The target was a putative tRNA (cytidine(34)-2'-O)-methyltransferase from Chloroflexota.

Target sequence: MFKILLYQPLIPYNTGNIIRLCSNVGATLHLIHPLGFSLEDKLLKRAGLDYIDLSIIREYSSLEEYLDENDLSRIFATTSKAKKVYSEISYKVGDTLLFGPEDLGLPEDIYKKITNSIRIPMQPNNRSLNLSNSVAIVAYEAWRQLNFRG

Starting minibinder: HLSREEEEELEREEDEVERLLELVYDYIERYDLDDEDKQELREMIKLLREMVHLLESKDFDRKEFEKVKKEFEEVRDDFRKKNPDIFEDD

Backbone model:
């Protein structure tokens, strides 16, 4: 089981899609506050999540709180500036896949705390990928490496 | 307590605020904006969410709602000066 960690996500539609993704791949979802929405938000429900098992969701006030329970060396921050492509990592059960907010990406002070980073390759001169698509790409590669185990 | 007519008006106001939220979310996803513009969009989200919260409260506070609405409009107007085709009807 790997973990999806979202740093201060803004847009309820993206997180709603990611909740469904996490359920489908057997990952837990971890949210670092502040969020740009409430988990009770009507717009989250419009993302088609009128049936959600919220037991897969954990919330944190800070990255430091997350680190109290999780191994920093097994957190992989997704950034366009990383040297390693996401598929070049050997993923393990318990790994954390970290993603920044939709607009500004991960703040520099968060980058400085995370030792491992990964990149999703894109053709030049293109806009950044939607957050939920980015999560799906990396999560399914990690799950593929784990032989799609339950 | 609210009359039926007052409840229907608050529902229309909430629908409009939610529509504005969707527009702001879409602009974040669609436009490659500079950091100052992105911070203004973040402020709009904060203010619009507060407006939704007030509209959904049992004891709706019209005075506070109008105060937050004015703050939103000021941020939106500043954003529009730099991005005149956003929030504009044709």
């Amino acid at each position: 089981m790997f973990k999806i960690l979202l740093y201060q996500p803004l847009i309820p539609y993206n997180t709603g899609n990611i909740i469904r993704l996490c359920s489908n791949v057997g990952a837990t979802l971890h949210l670092i506050h502040p969020l740009g929405f409430s988990l009770e938000d009507k717009l989250l429900k419009r993302a088609g999540l009128d049936y959600i098992d919220l037991s897969i969701i954990r919330e944190y006030s800070s990255l430091e709180e997350y680190l109290d329970e999780n191994d920093l060396s097994r957190i992989f921050a997704t950034t366009s500036k990383a040297k390693k492509v996401y598929s070049e990592i050997s993923y393990k059960v318990g790994d954390t896949l970290l993603f920044g907010p939709e607009d500004l990406g991960l703040p520099e002070d968060i980058y400085k705390k995370i030792t491992n980073s990964i990149r999703i390759p894109m053709q030049p001169n293109n806009r950044s990928l939607n957050l939920s698509n980015s999560v799906a790409i990396v999560a399914y590669e990690a799950w593929r490496q784990l032989n799609f185990r339950g | 307590h609210l009359s039926r007519e007052e409840e229907e008006e608050l529902e229309r106001e909430e629908d409009e605020v939610e529509r504005l939220l969707e527009l702001v979310y879409d602009y974040i996803e669609r436009y490659d904006l500079d950091d100052e513009d992105k911070q203004e969009l973040r402020e709009m989200i904060k203010l619009l969410r507060e407006m939704v919260h007030l509209l959904e409260s049992k004891d709706f506070d019209r005075k506070e709602f109008e105060k937050v609405k004015k703050e939103f409009e000021e941020v939106r107007d500043d954003f529009r000066k730099k991005n005149p085709d956003i929030f504009e009807d044709d």

All structures and effects on binding were computed, and none was measured by experiment.

In round 1, the Glu22Arg/Glu29Gln/Lys38Met mutant was predicted to bind far less avidly than its parent, the starting design. On binder helix 1, Arg22 gave up a salt bridge to target Arg46 and put a like charge in its place, while Gln29 kept a hydrogen bond to target Asn130. On helix 2, Met38 could not replace the lysine's hydrogen bond to the backbone of target Asp103. Either loss may have contributed.

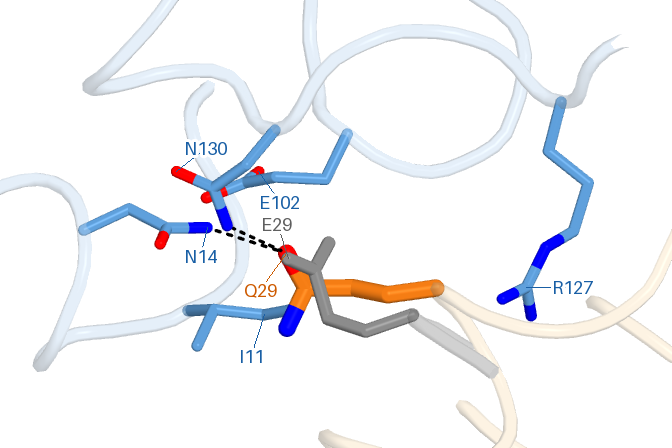
Glu29Gln near target Ile11, Asn14 and Asn130, with the old side chain gray, the new one orange and target residues blue. Here and below, any dashes link polar atoms that lie close in one sampled model; the text counts only contacts that most of the models share.

Introducing Leu41Met/Lys70Ala in round 2 left the predicted affinity about the same. Neither position, on binder helices 2 and 3, had a lasting contact with the target before or after. The parent was kept.

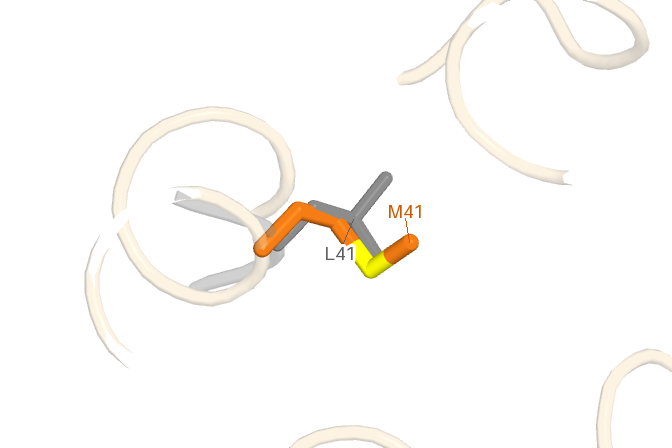
Leu41Met, with no target residue close enough to be drawn.

Put simply, Arg49Asn/Val52Lys in round 3 made the modelled binder stick more tightly, and this became the parent. On helix 2, Arg49 had rested against target Gly36 and Phe37, whereas the shorter Asn49 hydrogen-bonded to the Gly36 backbone. Lys52 brought a positive charge just within reach of target Asp41, and later models showed a salt bridge there. Binder Ile45 also settled against target Gly36. Better polar pairing probably helped, though the changes were not tested separately.

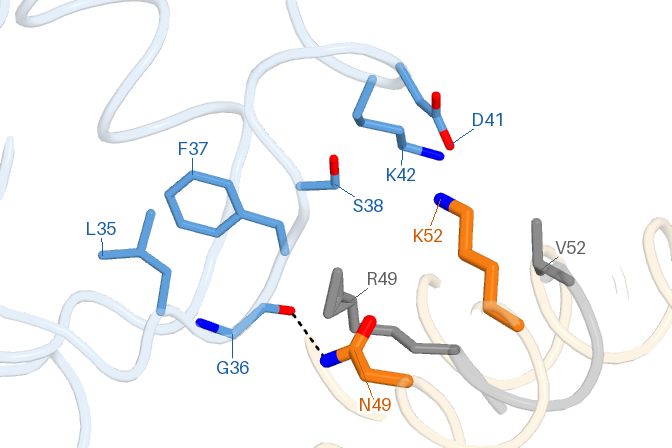
Arg49Asn/Val52Lys near target Gly36, Phe37 and Asp41.

With Tyr25Leu/Arg30Gln/Asp32Tyr in round 4, the predicted hold on the target loosened greatly. In the parent, binder Tyr25 lay against target Ile11 and Pro12, while Arg30 and, faintly, Asp32 met target Arg127. The mutant could not be placed reliably, so its contacts were unknown. Losing the broad aromatic ring was one plausible cause.

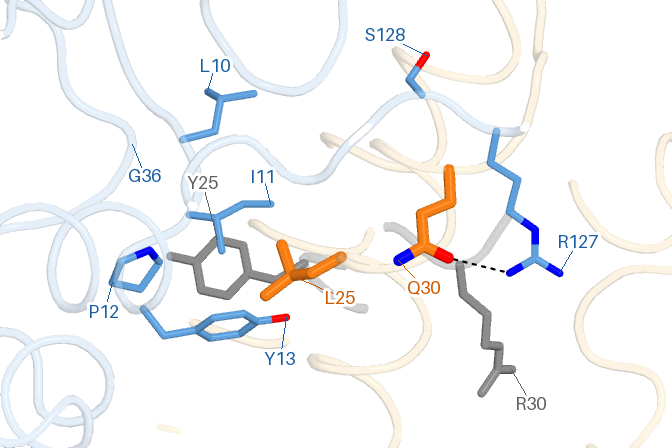
Tyr25Leu/Arg30Gln near target Ile11, Pro12 and Arg127.

With Leu20Ala/Asp35Tyr/Leu54Ile in round 5, the models suggested that the binder may well bind more avidly, and all three changes were carried forward. Only position 35, on helix 2, touched the target, meeting Leu104 both before and after. An aromatic ring should suit that hydrophobic side chain better than a carboxylate, although indirect effects of the other changes could not be excluded.

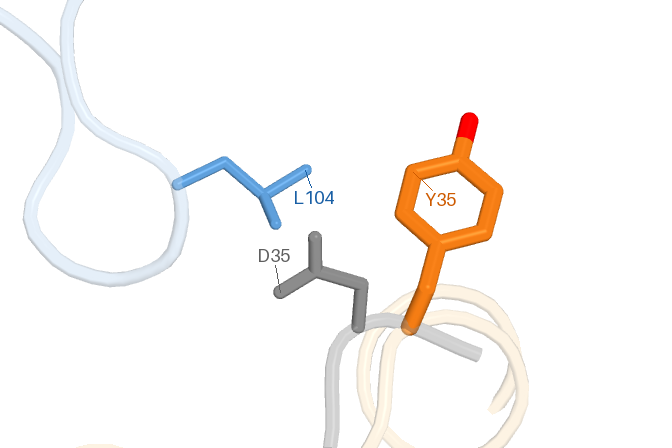
Asp35Tyr beside target Leu104.

The Leu21Gln/Tyr27His mutant of round 6 was expected to bind much as the parent did, and was not kept. On helix 1, Gln21 only grazed target Leu43, and position 27 stayed out of contact. The salt bridge to target Arg46 passed from binder Glu22 to Glu18, perhaps an even trade.

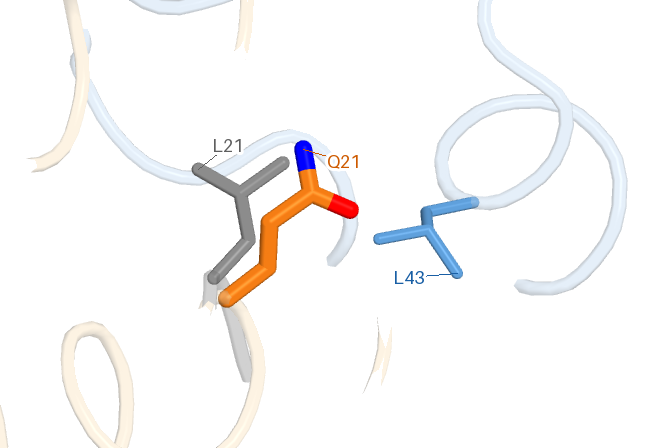
Leu21Gln beside target Leu43.

Introducing Tyr25Phe/Arg30Gln/Lys38Arg in round 7 decreased the predicted affinity. Binder Phe25 preserved the packing on target Ile11, Pro12 and Leu43 and added Tyr13. However, Gln30 lost the main-chain hydrogen bond to target Arg127, and Arg38, though still bonded to the backbone of target Asp103, no longer nestled against Asp103 and Leu104. These losses may have mattered more than the missing hydroxyl.

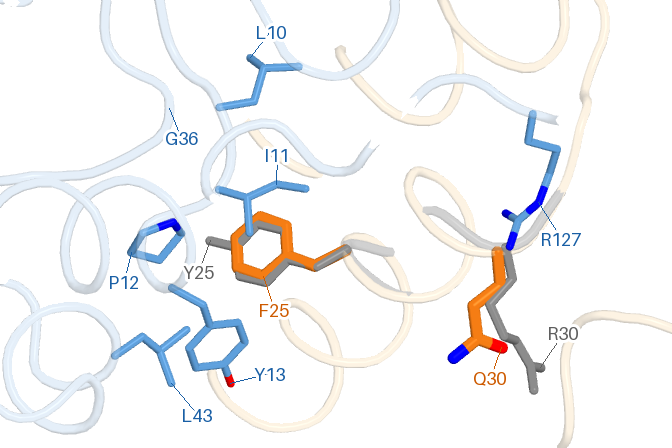
Tyr25Phe/Arg30Gln near target Ile11, Pro12, Tyr13, Leu43 and Arg127.

In plain terms, Glu13Leu/Glu18Asp/Asn49Gln in round 8 left the modelled binder sticking about as before, so the parent stayed. Binder position 13 made no contact either way. Asp18 lost the salt bridge to target Lys42, while Gln49 kept the hydrogen bond to the backbone of target Gly36 and added some packing. Either amide seemed able to serve there.

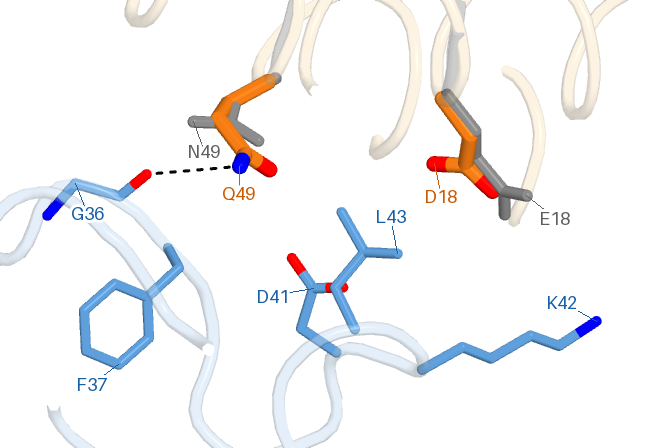
Asn49Gln/Glu18Asp near target Gly36, Lys42 and Leu43.

With Glu29Ile/Ile45Val in round 9, the computed hold loosened. Binder Ile29 still leaned on target Ile11 and made a main-chain hydrogen bond to target Arg127, but its hydrocarbon side chain could not bond to Asn130 as the glutamate had. Since Val45 kept its contact with target Gly36, position 29 was the likelier cause.

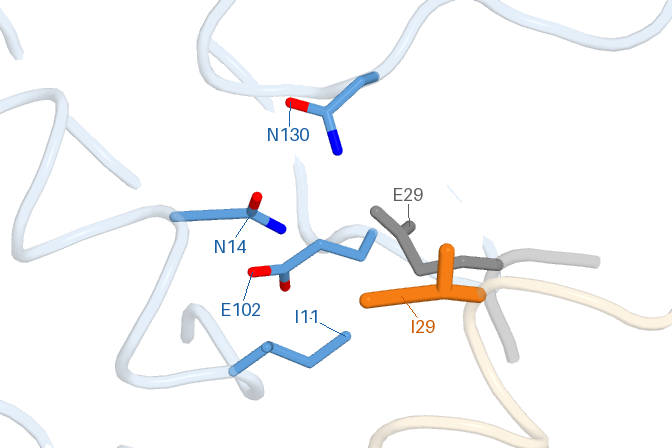
Glu29Ile near target Ile11 and Asn130.

With Ile28Val/Tyr31Phe/Arg42Tyr in round 10, the binder was predicted to bind far less avidly. The smaller Val28 lost touch with target Glu102, and Phe31, in the loop after helix 1, merely brushed target Arg127 as the tyrosine had. On helix 2, Tyr42 hydrogen-bonded to the backbone of target Glu102 and Leu104 but gave up the salt bridge to Asp103. A neutral ring was probably a poor substitute for a positive charge on this acidic loop.

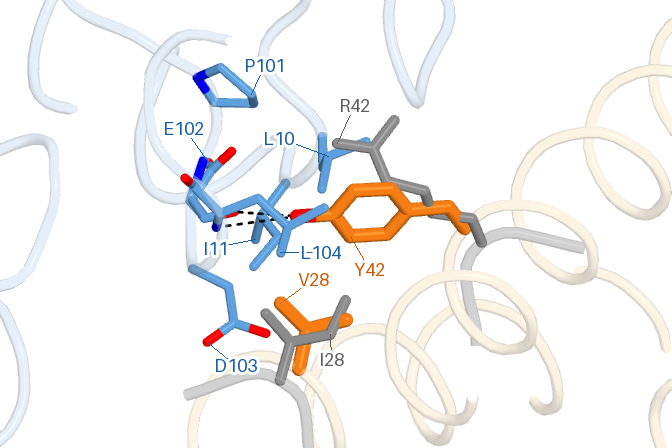
Arg42Tyr/Ile28Val near target Leu10, Ile11, Glu102, Asp103 and Leu104.

In round 11, the Glu29Tyr/Tyr31Gln/Lys52His mutant was expected to bind much less avidly than the parent. Binder Tyr29 kept the bond to target Asn130 and added others to Asn14 and Ser128, while Gln31 engaged target Asn126 through Ser128. Against this, His52 lost the salt bridge to target Asp41, binder Ile28 left target Ile11, and binder Ile45 left target Gly36. The new contacts seemed to come at the expense of the existing fit.

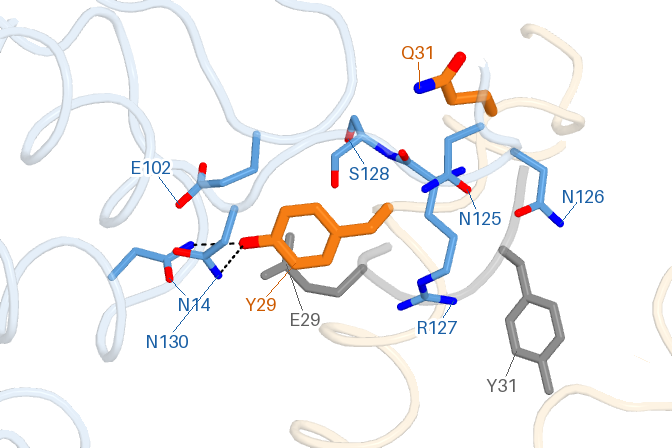
Glu29Tyr/Tyr31Gln near target Asn14, Asn126, Arg127, Ser128 and Asn130.

Introducing Tyr25Arg/Glu29Val/Lys38Arg in round 12 sharply decreased the predicted affinity. Binder Arg25 reached the backbone of target Gly36 but left Leu43, placing a charge on the nonpolar Ile11 and Pro12 patch. Val29 lost target Ile11 and Asn130, and Arg38 no longer lay against target Asp103, though its hydrogen bond remained. Binder Glu22 and Ile28 also lost contacts, suggesting that helix 1 was less well seated.

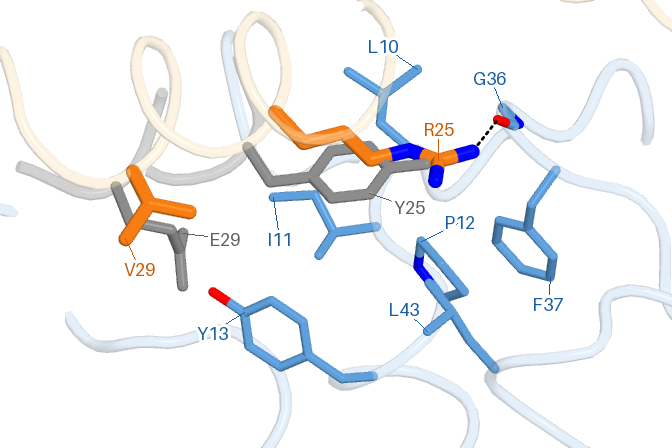
Tyr25Arg/Glu29Val near target Ile11, Pro12, Gly36 and Leu43.

Put simply, Glu22Arg/Glu29Ser/Lys52Ile in round 13 made the modelled binder stick less tightly. Arg22 and Ile52 removed the salt bridges to target Arg46 and Asp41, respectively. Ser29 bonded to target Arg127 through its main chain but appeared too short to reach Ile11 or Asn130. No single loss could be assigned the blame.

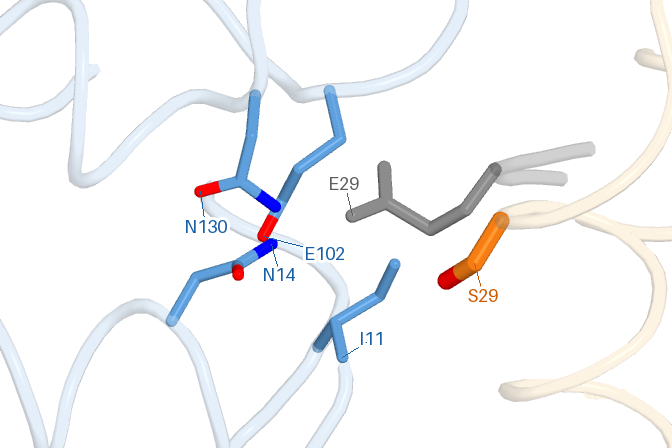
Glu29Ser near target Ile11 and Asn130.

With Ile28Tyr/Arg30Asp in round 14, the predicted hold loosened greatly. Binder Tyr28 still met target Ile11 and Asp103 but not Glu102. Asp30 lost the main-chain hydrogen bond to target Arg127 and formed no salt bridge despite its opposite charge. Neighbouring binder residues gained contacts with target Tyr13 and Asn14, so the contacts did not fully explain the size of the drop.

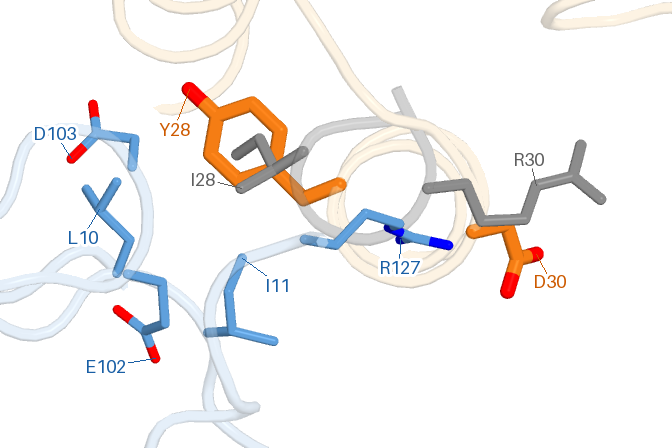
Ile28Tyr/Arg30Asp near target Ile11, Glu102, Asp103 and Arg127.

With Glu18Asp/Glu22Leu/Gln39Met in round 15, the binder may well bind more avidly, according to the models, and it became the parent. Leu22 traded the salt bridge to target Arg46 for hydrophobic packing on Leu43. This time Asp18 kept the bridge to target Lys42, despite lying near the like-charged Asp41, and Met39 only skimmed target Leu104, as the glutamine had. Binder Tyr25 gained target Tyr13, and the main chain of binder Tyr31 bonded to target Arg127. Leu22 was a plausible source of the gain, and the Arg46 bridge appeared dispensable.

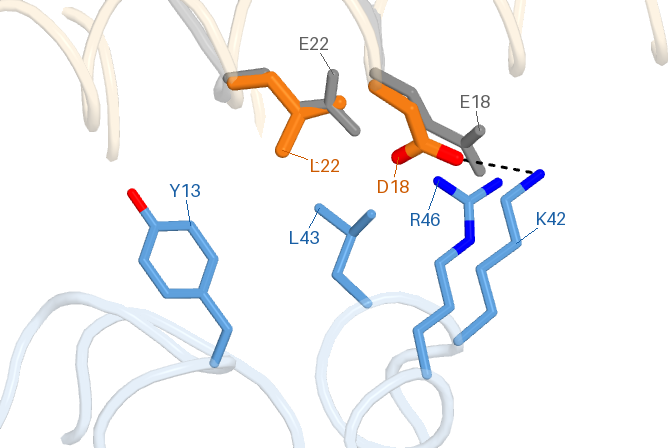
Glu22Leu/Glu18Asp near target Tyr13, Lys42, Leu43 and Arg46.

The Val24Ile/Val68Ala mutant of round 16 was expected to bind about as well as the parent, which was retained. Neither position, on binder helices 1 and 3, held any contact with the target. Added packing on target Leu43 and Leu10 may have offset binder Ile28 slipping off target Ile11.

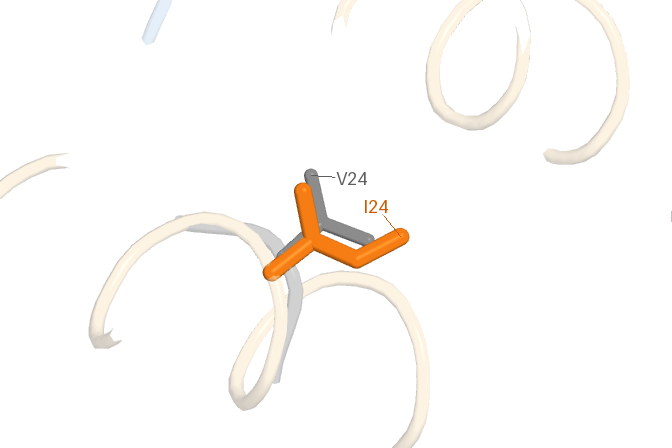
Val24Ile, with no target residue near enough to be drawn.

Introducing Tyr25Arg/Asp26Gly/Arg30Leu in round 17 greatly decreased the predicted affinity. Binder Arg25 again bonded to the backbone of target Gly36, but lost the ring's contact with Tyr13. Gly26 gave up a faint touch on target Tyr13 and may have destabilized helix 1, while Leu30 made a main-chain bond to target Arg127. Binder Lys38 and Arg42 also lost packing. As in rounds 4 and 12, a large drop accompanied the loss of the aromatic ring at position 25.

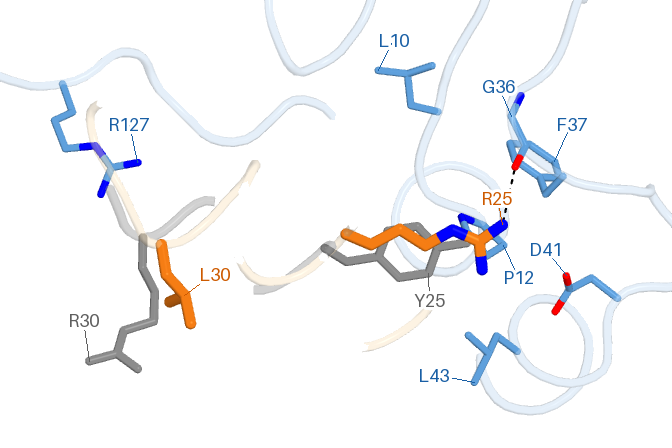
Tyr25Arg/Arg30Leu near target Pro12, Gly36 and Arg127.

In plain terms, Asp32Asn/Tyr35Leu/Ile45Lys in round 18 made the modelled binder stick less tightly. Asn32 drew away from target Arg127, and binder residues 29 and 31 lost their main-chain bonds to it. Leu35 still met target Leu104, while Lys45 swapped packing on target Gly36 for a bond to its backbone and contact with Leu10. A weaker grip on Arg127 or a charge beside Leu10 could have been responsible.

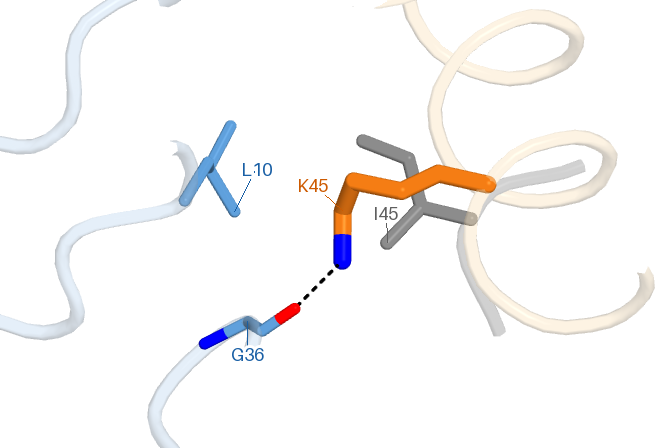
Ile45Lys near target Leu10 and Gly36.

The best design came from round 15 and was predicted to bind far better than the start, with a confidently modelled interface. It carried Glu18Asp/Leu20Ala/Glu22Leu/Asp35Tyr/Gln39Met/Arg49Asn/Val52Lys/Leu54Ile.

Final sequence: HLSREEEEELEREEDEVDRALLLVYDYIERYDLDYEDKMELREMIKLLNEMKHILESKDFDRKEFEKVKKEFEEVRDDFRKKNPDIFEDD

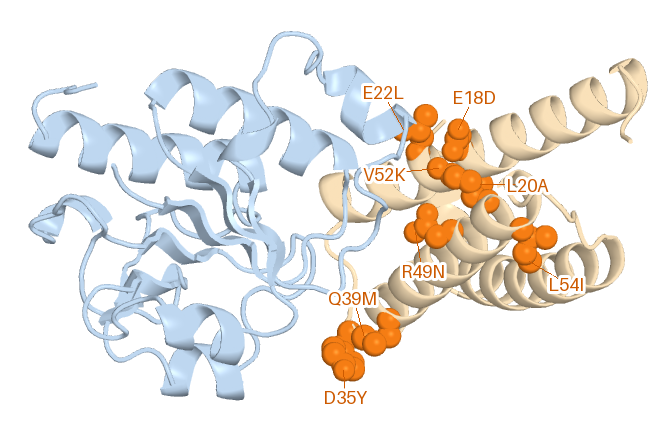
The whole final complex, with the target pale blue, the binder pale orange and side chains that differ from the start as orange spheres.

Since the changes came in groups, the preferences at single positions remained inferences. On binder helix 1, the predictions favored an aromatic ring at 25 over target Ile11, Pro12 and Tyr13, flanked by leucine at 22 against Leu43 and isoleucine at 28 against Ile11. They favored glutamate at 29, long enough to cover target Ile11 and polar enough to bond to Asn130, with the nearby main chain holding Arg127. Acidic binder residues at 15 and 18 paired with target Lys42.

On helix 2, the predictions favored tyrosine at 35 on target Leu104, lysine at 38 and arginine at 42 facing Asp103, a nonpolar side chain at 45 and an amide at 49 against Gly36, and lysine at 52 opposite Asp41. They argued against arginine at binder positions 22 or 25, a smaller or bulkier residue at 28, a short or purely nonpolar one at 29, and new hydrogen bonds gained at the cost of established packing.